Client: A helix-borne phenylalanine, with two more close by, marks the site on my target, an SGNH/GDSL hydrolase family protein from Spiroplasma.

The target sequence is MKSLIKQHSDFYNDDLVFINIGTNDLMWIIDHNITDIDNAINKIINKLDEDLTELINKNIKKIVITNIADMGLIPNYKETINQQPMTNLVNKFNLKLTEEIKKANKNFEKTNIKEYDVFSKFNKLFEQFKNRGSQYQDSNASKIDINTLRTCLKSFRE

My starting 66-residue minibinder is MTDKEKLQYFLEYFIDFISSPPDENGESPLEYFVRTGEVDMPDLSDEEQEFLEEFRDFLLEYYKEN

A model of the two together, with the target as the first chain:
């Protein structure tokens, strides 16, 4: 897997670096029925720590890290036996991510690392559409190719 | 397609969008979005547009603080 740092190797020192990691790793965990969840999450978090250290060594001062939205709600898992396992895994990962960001901010005082709570923001968006659906008239919905969407999910970890 | 299904596809697009690598000029879709406020997504609902506007506002405020 390519790291986010390779994607952003041309950063200016004053740039805002944006990081989203773990999406493909969590899908792999669920799809392959990995049982040692804590170890699998720790491997992802350790990779994040390596990436943060490298960015900080390059004098990057501004970093935003997103957490992961509830992937139990995406087509791959929604209304399958893996929906609740995926939601549980995402919640557990997001808790560990928040802990790691707090540790990193203590360890790297020159760098301001901030978390953006995509999980909560997307749940809000989901509930807004669900509440609208109680009075629903779907005359403007766009068609989306489900096969295309599943392909996109496989590429998100970079 | 239900509104619920549309939202799930928006999530996948958003994740792909924020993870996309820089183009040949060195600017990623995310960097372009932060700079201009524009995304290449068709048929955004008002709620989806608000989600993106809140995200951009968060990034801009964070950038200004430093």
């Amino acid at each position: 897997m390519k790291s986010l740092i390779k994607q952003h190797s041309d950063f200016y020192n004053d740039d805002l670096v944006f990081i989203n990691i773990g999406t493909n790793d969590l899908m792999w965990i669920i799809d392959h029925n990995i049982t040692d969840i804590d170890n699998a999450i720790n491997k992802i978090i350790n990779k994040l720590d390596e990436d943060l250290t490298e960015l900080i060594n390059k004098n990057i001062k501004k970093i935003v890290i997103t957490n992961i939205a509830d992937m139990g709600l995406i087509p791959n898992y929604k209304e399958t036996i893996n929906q609740q396992p995926m939601t549980n895994l995402v919640n557990k990962f997001n808790l560990k991510l928040t802990e790691e960001i707090k540790k990193a901010n203590k360890n790297f005082e020159k760098t301001n690392i901030k978390e953006y709570d995509v999980f909560s923001k997307f749940n809000k968006l989901f509930e807004q559409f669900k509440n609208r659906g109680s009075q629903y008239q779907d005359s403007n919905a766009s068609k989306i190719d489900i096969n295309t969407l599943r392909t996109c999910l496989k590429s998100f970890r970079e | 397609m239900t509104d619920k299904e549309k939202l799930q596809y928006f999530l996948e697009y958003f994740i792909d969008f924020i993870s996309s690598p820089p183009d040949e000029n060195g600017e990623s879709p995310l960097e372009y979005f932060v700079r201009t406020g524009e995304v290449d997504m068709p048929d955004l609902s008002d709620e989806e547009q608000e989600f993106l506007e809140e995200f951009r506002d968060f990034l801009l405020e964070y950038y200004k603080e430093n």

Consultant: The binder's first and third helices lie against that site. All structures and binding changes here are computed predictions, not measurements.

Client: Should I expect Phe14→Asn to boost binding?

Consultant: No, expect a steep decline. In the first helix, Phe14 rests on target Val118, while the mutant has no reliable pose. A small polar amide probably cannot replace that ring.

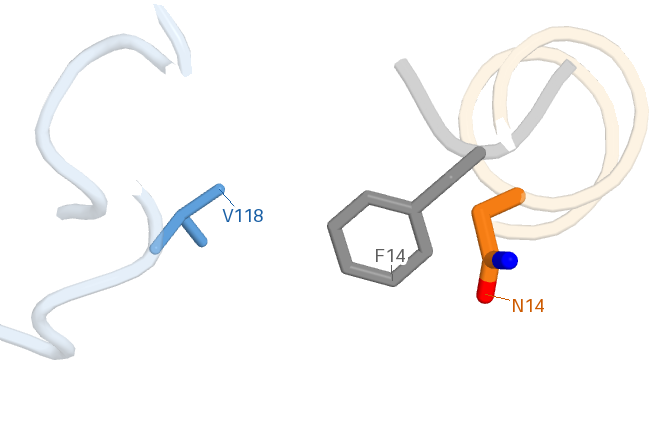
Phe14→Asn beside target Val118, with the old side chain gray, the new one orange and target residues blue. These views use one predicted model apiece and draw its polar contacts as dashes; only those that persist from model to model count as bonds in the text.

Client: Should Ile15→Met bind worse than the running best?

Consultant: No, it should bind about the same. The pose shifts and position 15 trades target Phe156 for Ile144 and Ile146, one hydrophobic contact for another. Ile15 stays.

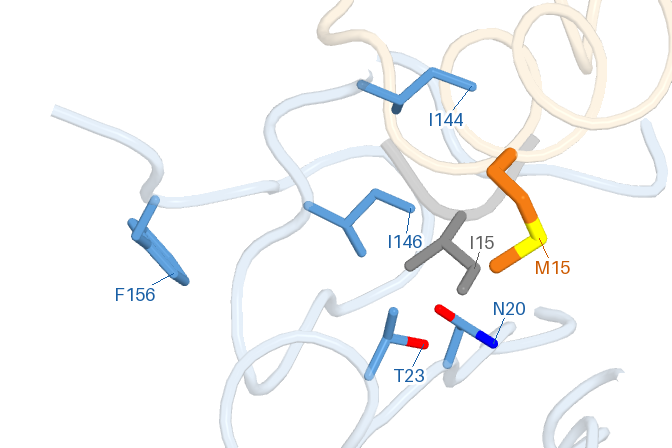
Ile15→Met with target Ile144, Ile146 and Phe156.

Client: Tell me whether Glu31→Leu + Asp43→Gln leaves binding better or worse.

Consultant: Neither; predicted binding is about equal. These second-helix and loop positions make no lasting target contact before or after, and the running best stands.

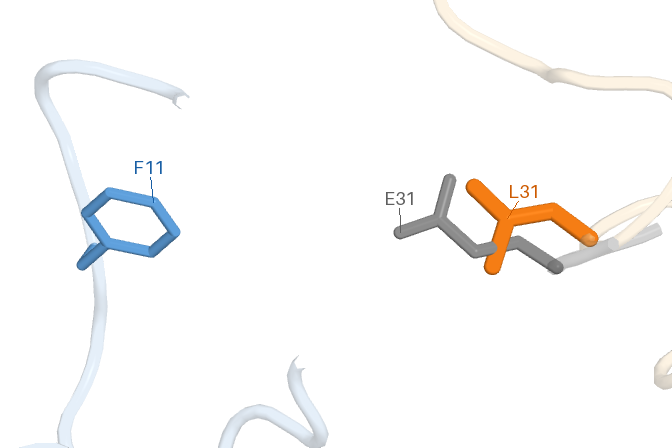
Glu31→Leu near target Phe11.

Client: Should I expect a boost from Glu47→Tyr + Tyr62→Arg?

Consultant: Yes, a large one is predicted, and both carry forward. At one end of the third helix, Tyr47 replaces a salt bridge to target Arg132 with packing, still touching Gln128 and Phe129. At the other, Arg62 keeps most of tyrosine's contacts, including a hydrogen bond to the target's Asn112 backbone, but loses Ile63. The pose shifts, and neither substitution can be credited alone.

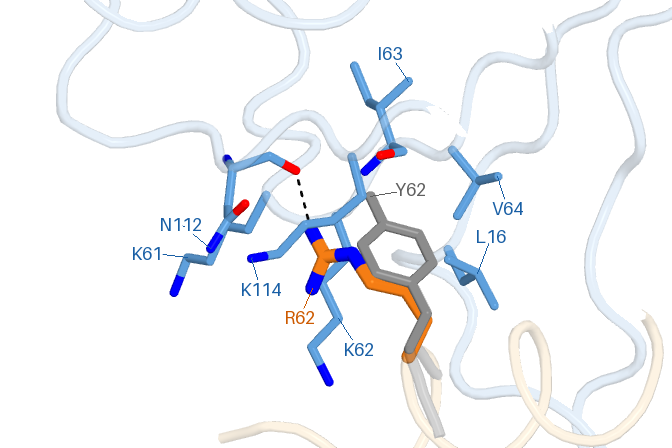
Tyr62→Arg with target Leu16, Lys62, Val64, Asn112 and Lys114, the old binder overlaid on the new pose.

Client: Would Phe55→His + Leu59→Ile bind worse than the running best?

Consultant: Yes, far worse in the prediction, with no dependable pose. These third-helix residues cover target Phe18, Val64 and Tyr116. Histidine's polarity or isoleucine's branching may disturb that hydrophobic surface.

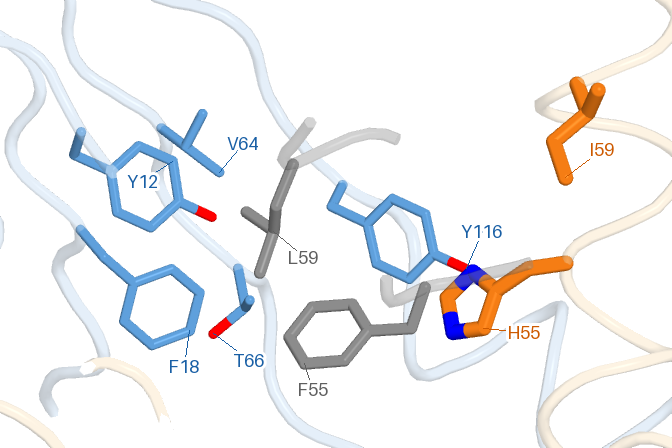
Phe55→His + Leu59→Ile, overlaid on the earlier pose, with target Phe18, Val64 and Tyr116.

Client: Is Lys4→Glu + Phe14→Tyr better or worse?

Consultant: Better, as modelled, so both are kept. Glu4 turns a like-charge encounter with target Lys78 into a salt bridge and touches Phe126, though it now faces Glu79, lysine's former partner. Tyr14 keeps a ring on target Val118 but leaves Phe122. Either could drive the gain.

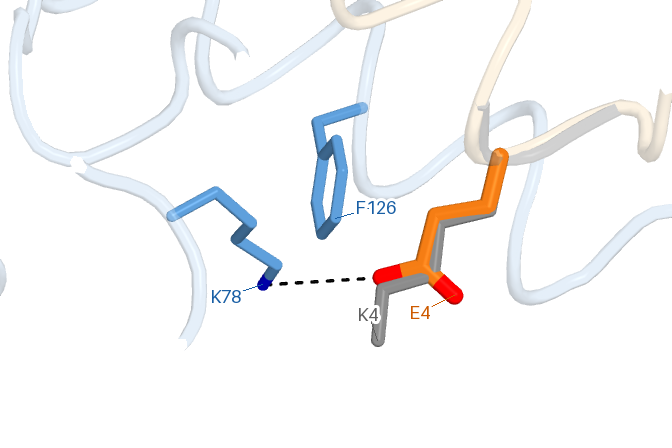
Lys4→Glu with target Lys78 and Phe126, the old binder overlaid on the new pose.

Client: Should I expect Leu30→Phe + Glu48→Gly to help?

Consultant: No, expect a decline. Position 30, in the second helix, still meets target Phe18, but Gly48 gives up contact with Phe129. Glycine may also loosen the third helix.

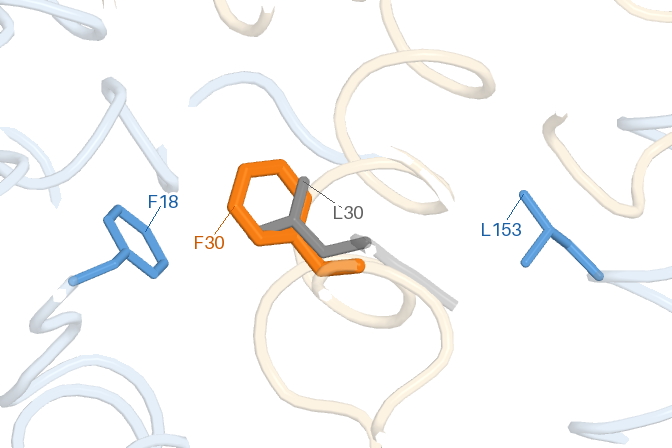
Leu30→Phe with target Phe18 and Leu153.

Client: Should Arg56→Gly + Phe58→Met bind worse than the running best?

Consultant: Yes, it should be much worse. Position 56 only grazes the target either way, and Met58 retains target Val64 and Tyr116. Losing a flat ring, or placing glycine mid-helix, could be responsible.

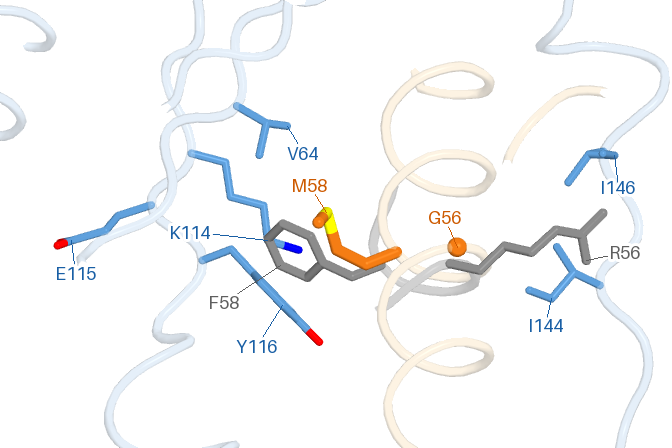
Arg56→Gly + Phe58→Met with target Val64, Tyr116, Ile144 and Ile146.

Client: Tell me whether Phe51→Ile comes out better or worse.

Consultant: Better, by prediction, making it the running best. Phe51 touches target Val118, Lys121, Phe122 and Leu125; Ile51 touches only Phe122. However, binder Gln8 and Leu11 now reach target Phe126, and Tyr14 reaches Phe122. The smaller side chain perhaps lets the first helix settle closer.

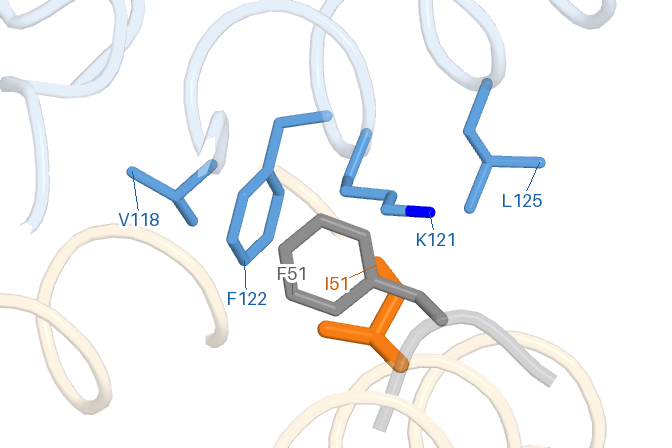
Phe51→Ile with target Val118, Lys121, Phe122 and Leu125.

Client: Should I expect a boost from Tyr47→Trp + Leu59→Val?

Consultant: No, expect a sharp drop. Trp47 keeps target Phe129 but exchanges Leu125 and Tyr136 for Ala141. Val59 keeps Phe18 but loses Leu16 and Val64, suggesting that it is too short, though either substitution may be at fault.

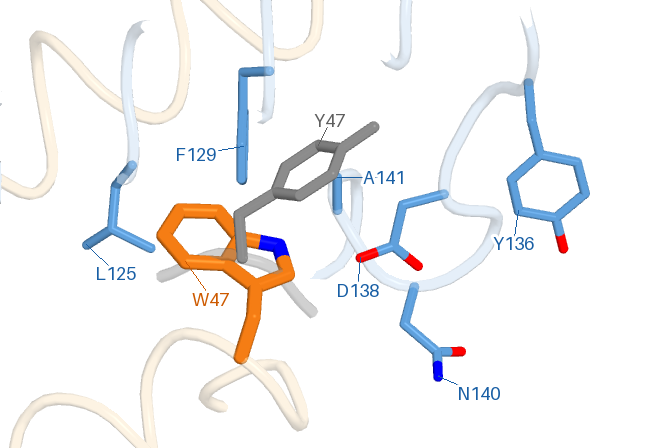
Tyr47→Trp with target Leu125, Phe129, Tyr136 and Ala141.

Client: Would Leu7→Trp + Glu12→Asn bind worse than the running best?

Consultant: Yes, far worse is the prediction. Leu7 nestles among target Phe122, Leu125, Phe126 and Phe129. Trp7 loses Phe129, and binder residues 4, 8 and 11 come off Phe126, as if the ring wedges the helix away. Asn12 keeps target Ile74 and Pro75, but could contribute.

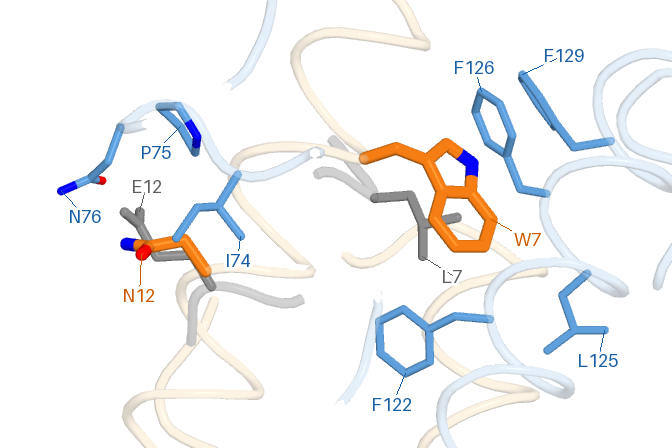
Leu7→Trp + Glu12→Asn with target Ile74, Pro75, Phe122, Leu125, Phe126 and Phe129.

Client: Is Leu7→Tyr better or worse?

Consultant: Much worse, as computed. Tyr7 hydrogen-bonds to the target's Asp70 backbone and reaches Leu73 and Ile74, but loses Leu125 as the pose moves. Like tryptophan, it seems too bulky here, despite the added contacts.

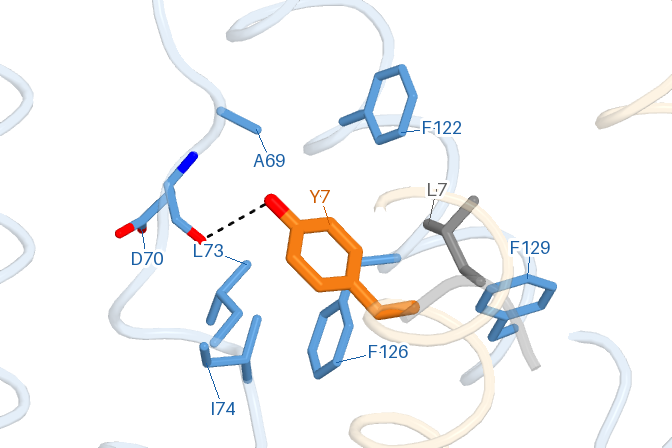
Leu7→Tyr with target Asp70, Leu73, Ile74, Phe122, Phe126 and Phe129, the old binder overlaid on the new pose.

Client: Should I expect Leu11→Val + Leu60→Phe to boost binding?

Consultant: No, expect a large decline. Val11 retains target Ile74, Phe122 and Phe126, and Phe60 loses only glancing contacts. Binder Leu7 slips off Phe122, but the contacts do not explain so large a loss.

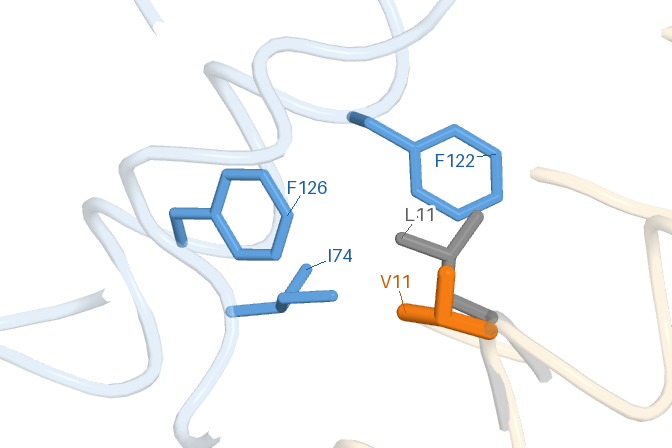
Leu11→Val with target Ile74, Phe122 and Phe126, the old binder overlaid on the new pose.

Client: Should Asp3→Phe + Phe55→Leu bind worse than the running best?

Consultant: No, it should be about level, and is not adopted. Position 3 stays on target Phe129. Leu55 loses target Phe18 but holds Tyr116, adding a backbone hydrogen bond, so a ring may be dispensable there.

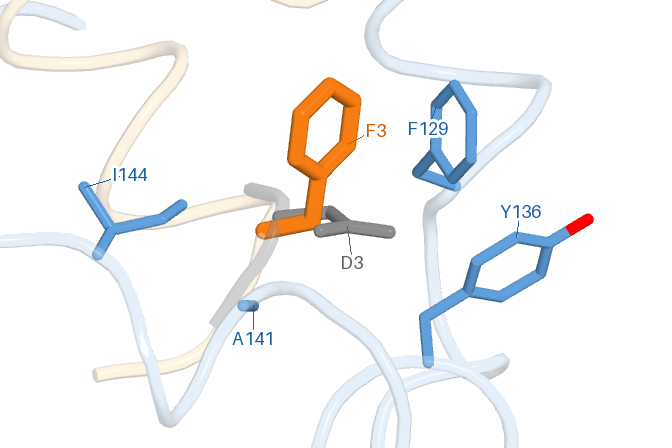
Asp3→Phe with target Phe129 and Tyr136, the old binder overlaid on the new pose.

Client: Tell me whether Ser19→Asp + Arg62→Tyr leaves binding better or worse.

Consultant: Far worse, in the prediction. Asp19, in the first helix, moves its hydrogen bond from target Asn20 to Asn24. Tyr62 still bonds to target Asn112 but loses the Lys61 backbone. This fits a preference for arginine at 62, without isolating it.

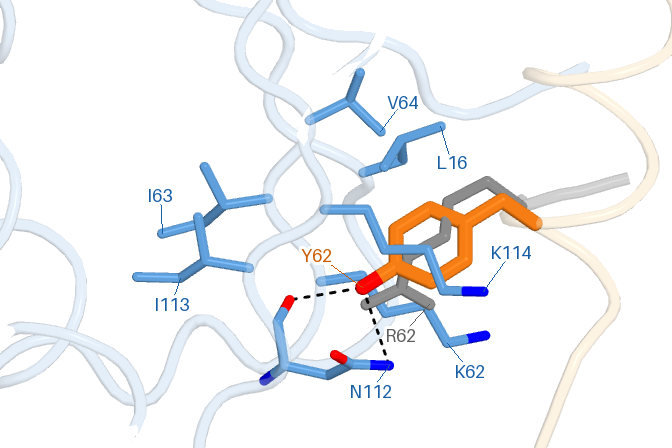
Arg62→Tyr with target Leu16, Lys62, Val64, Asn112 and Lys114.

Client: Should I expect a boost from Tyr47→Glu + Tyr63→Lys?

Consultant: No, expect essentially no change. Glu47 trades target Tyr136 for the Arg132 salt bridge. Lys63 loses target Leu149 but keeps Leu16 and the backbone bond to Lys62. Neither tyrosine looks essential, though both stay.

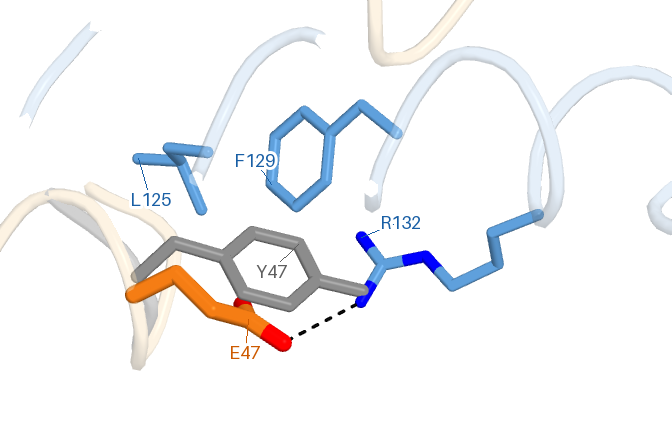
Tyr47→Glu with target Leu125, Phe129 and Arg132, the old binder overlaid on the new pose.

Client: Which design is best overall?

Consultant: The one carrying Lys4→Glu + Phe14→Tyr + Glu47→Tyr + Phe51→Ile + Tyr62→Arg. It has a confidently modelled interface and is predicted to bind far better than the start.

Its sequence is MTDEEKLQYFLEYYIDFISSPPDENGESPLEYFVRTGEVDMPDLSDYEQEILEEFRDFLLERYKEN

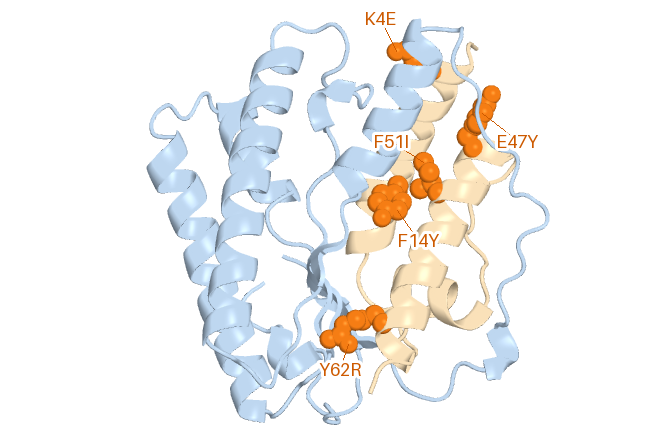
The final complex, with the target pale blue, the binder pale orange and the changed side chains as orange spheres.

Client: What does this target want from a binder?

Consultant: The predictions favor well-fitted hydrophobic side chains on two patches. Around target Val118, Phe122, Leu125, Phe126 and Phe129, they favor leucine at binder position 7, an aromatic ring at 14 and isoleucine over phenylalanine at 51. The remaining preferences rest on paired substitutions and are less certain. Leu11 completes that first patch, while Phe55 (or leucine), Phe58 and Leu59 cover target Phe18, Val64 and Tyr116. At the edges, Glu4 pairs with target Lys78, and Ser19 and Arg62 supply hydrogen bonds.

Avoid large rings at 7 and a small polar residue at 14, and be wary of glycine in the third helix or β-branched replacements for Leu11 and Leu59.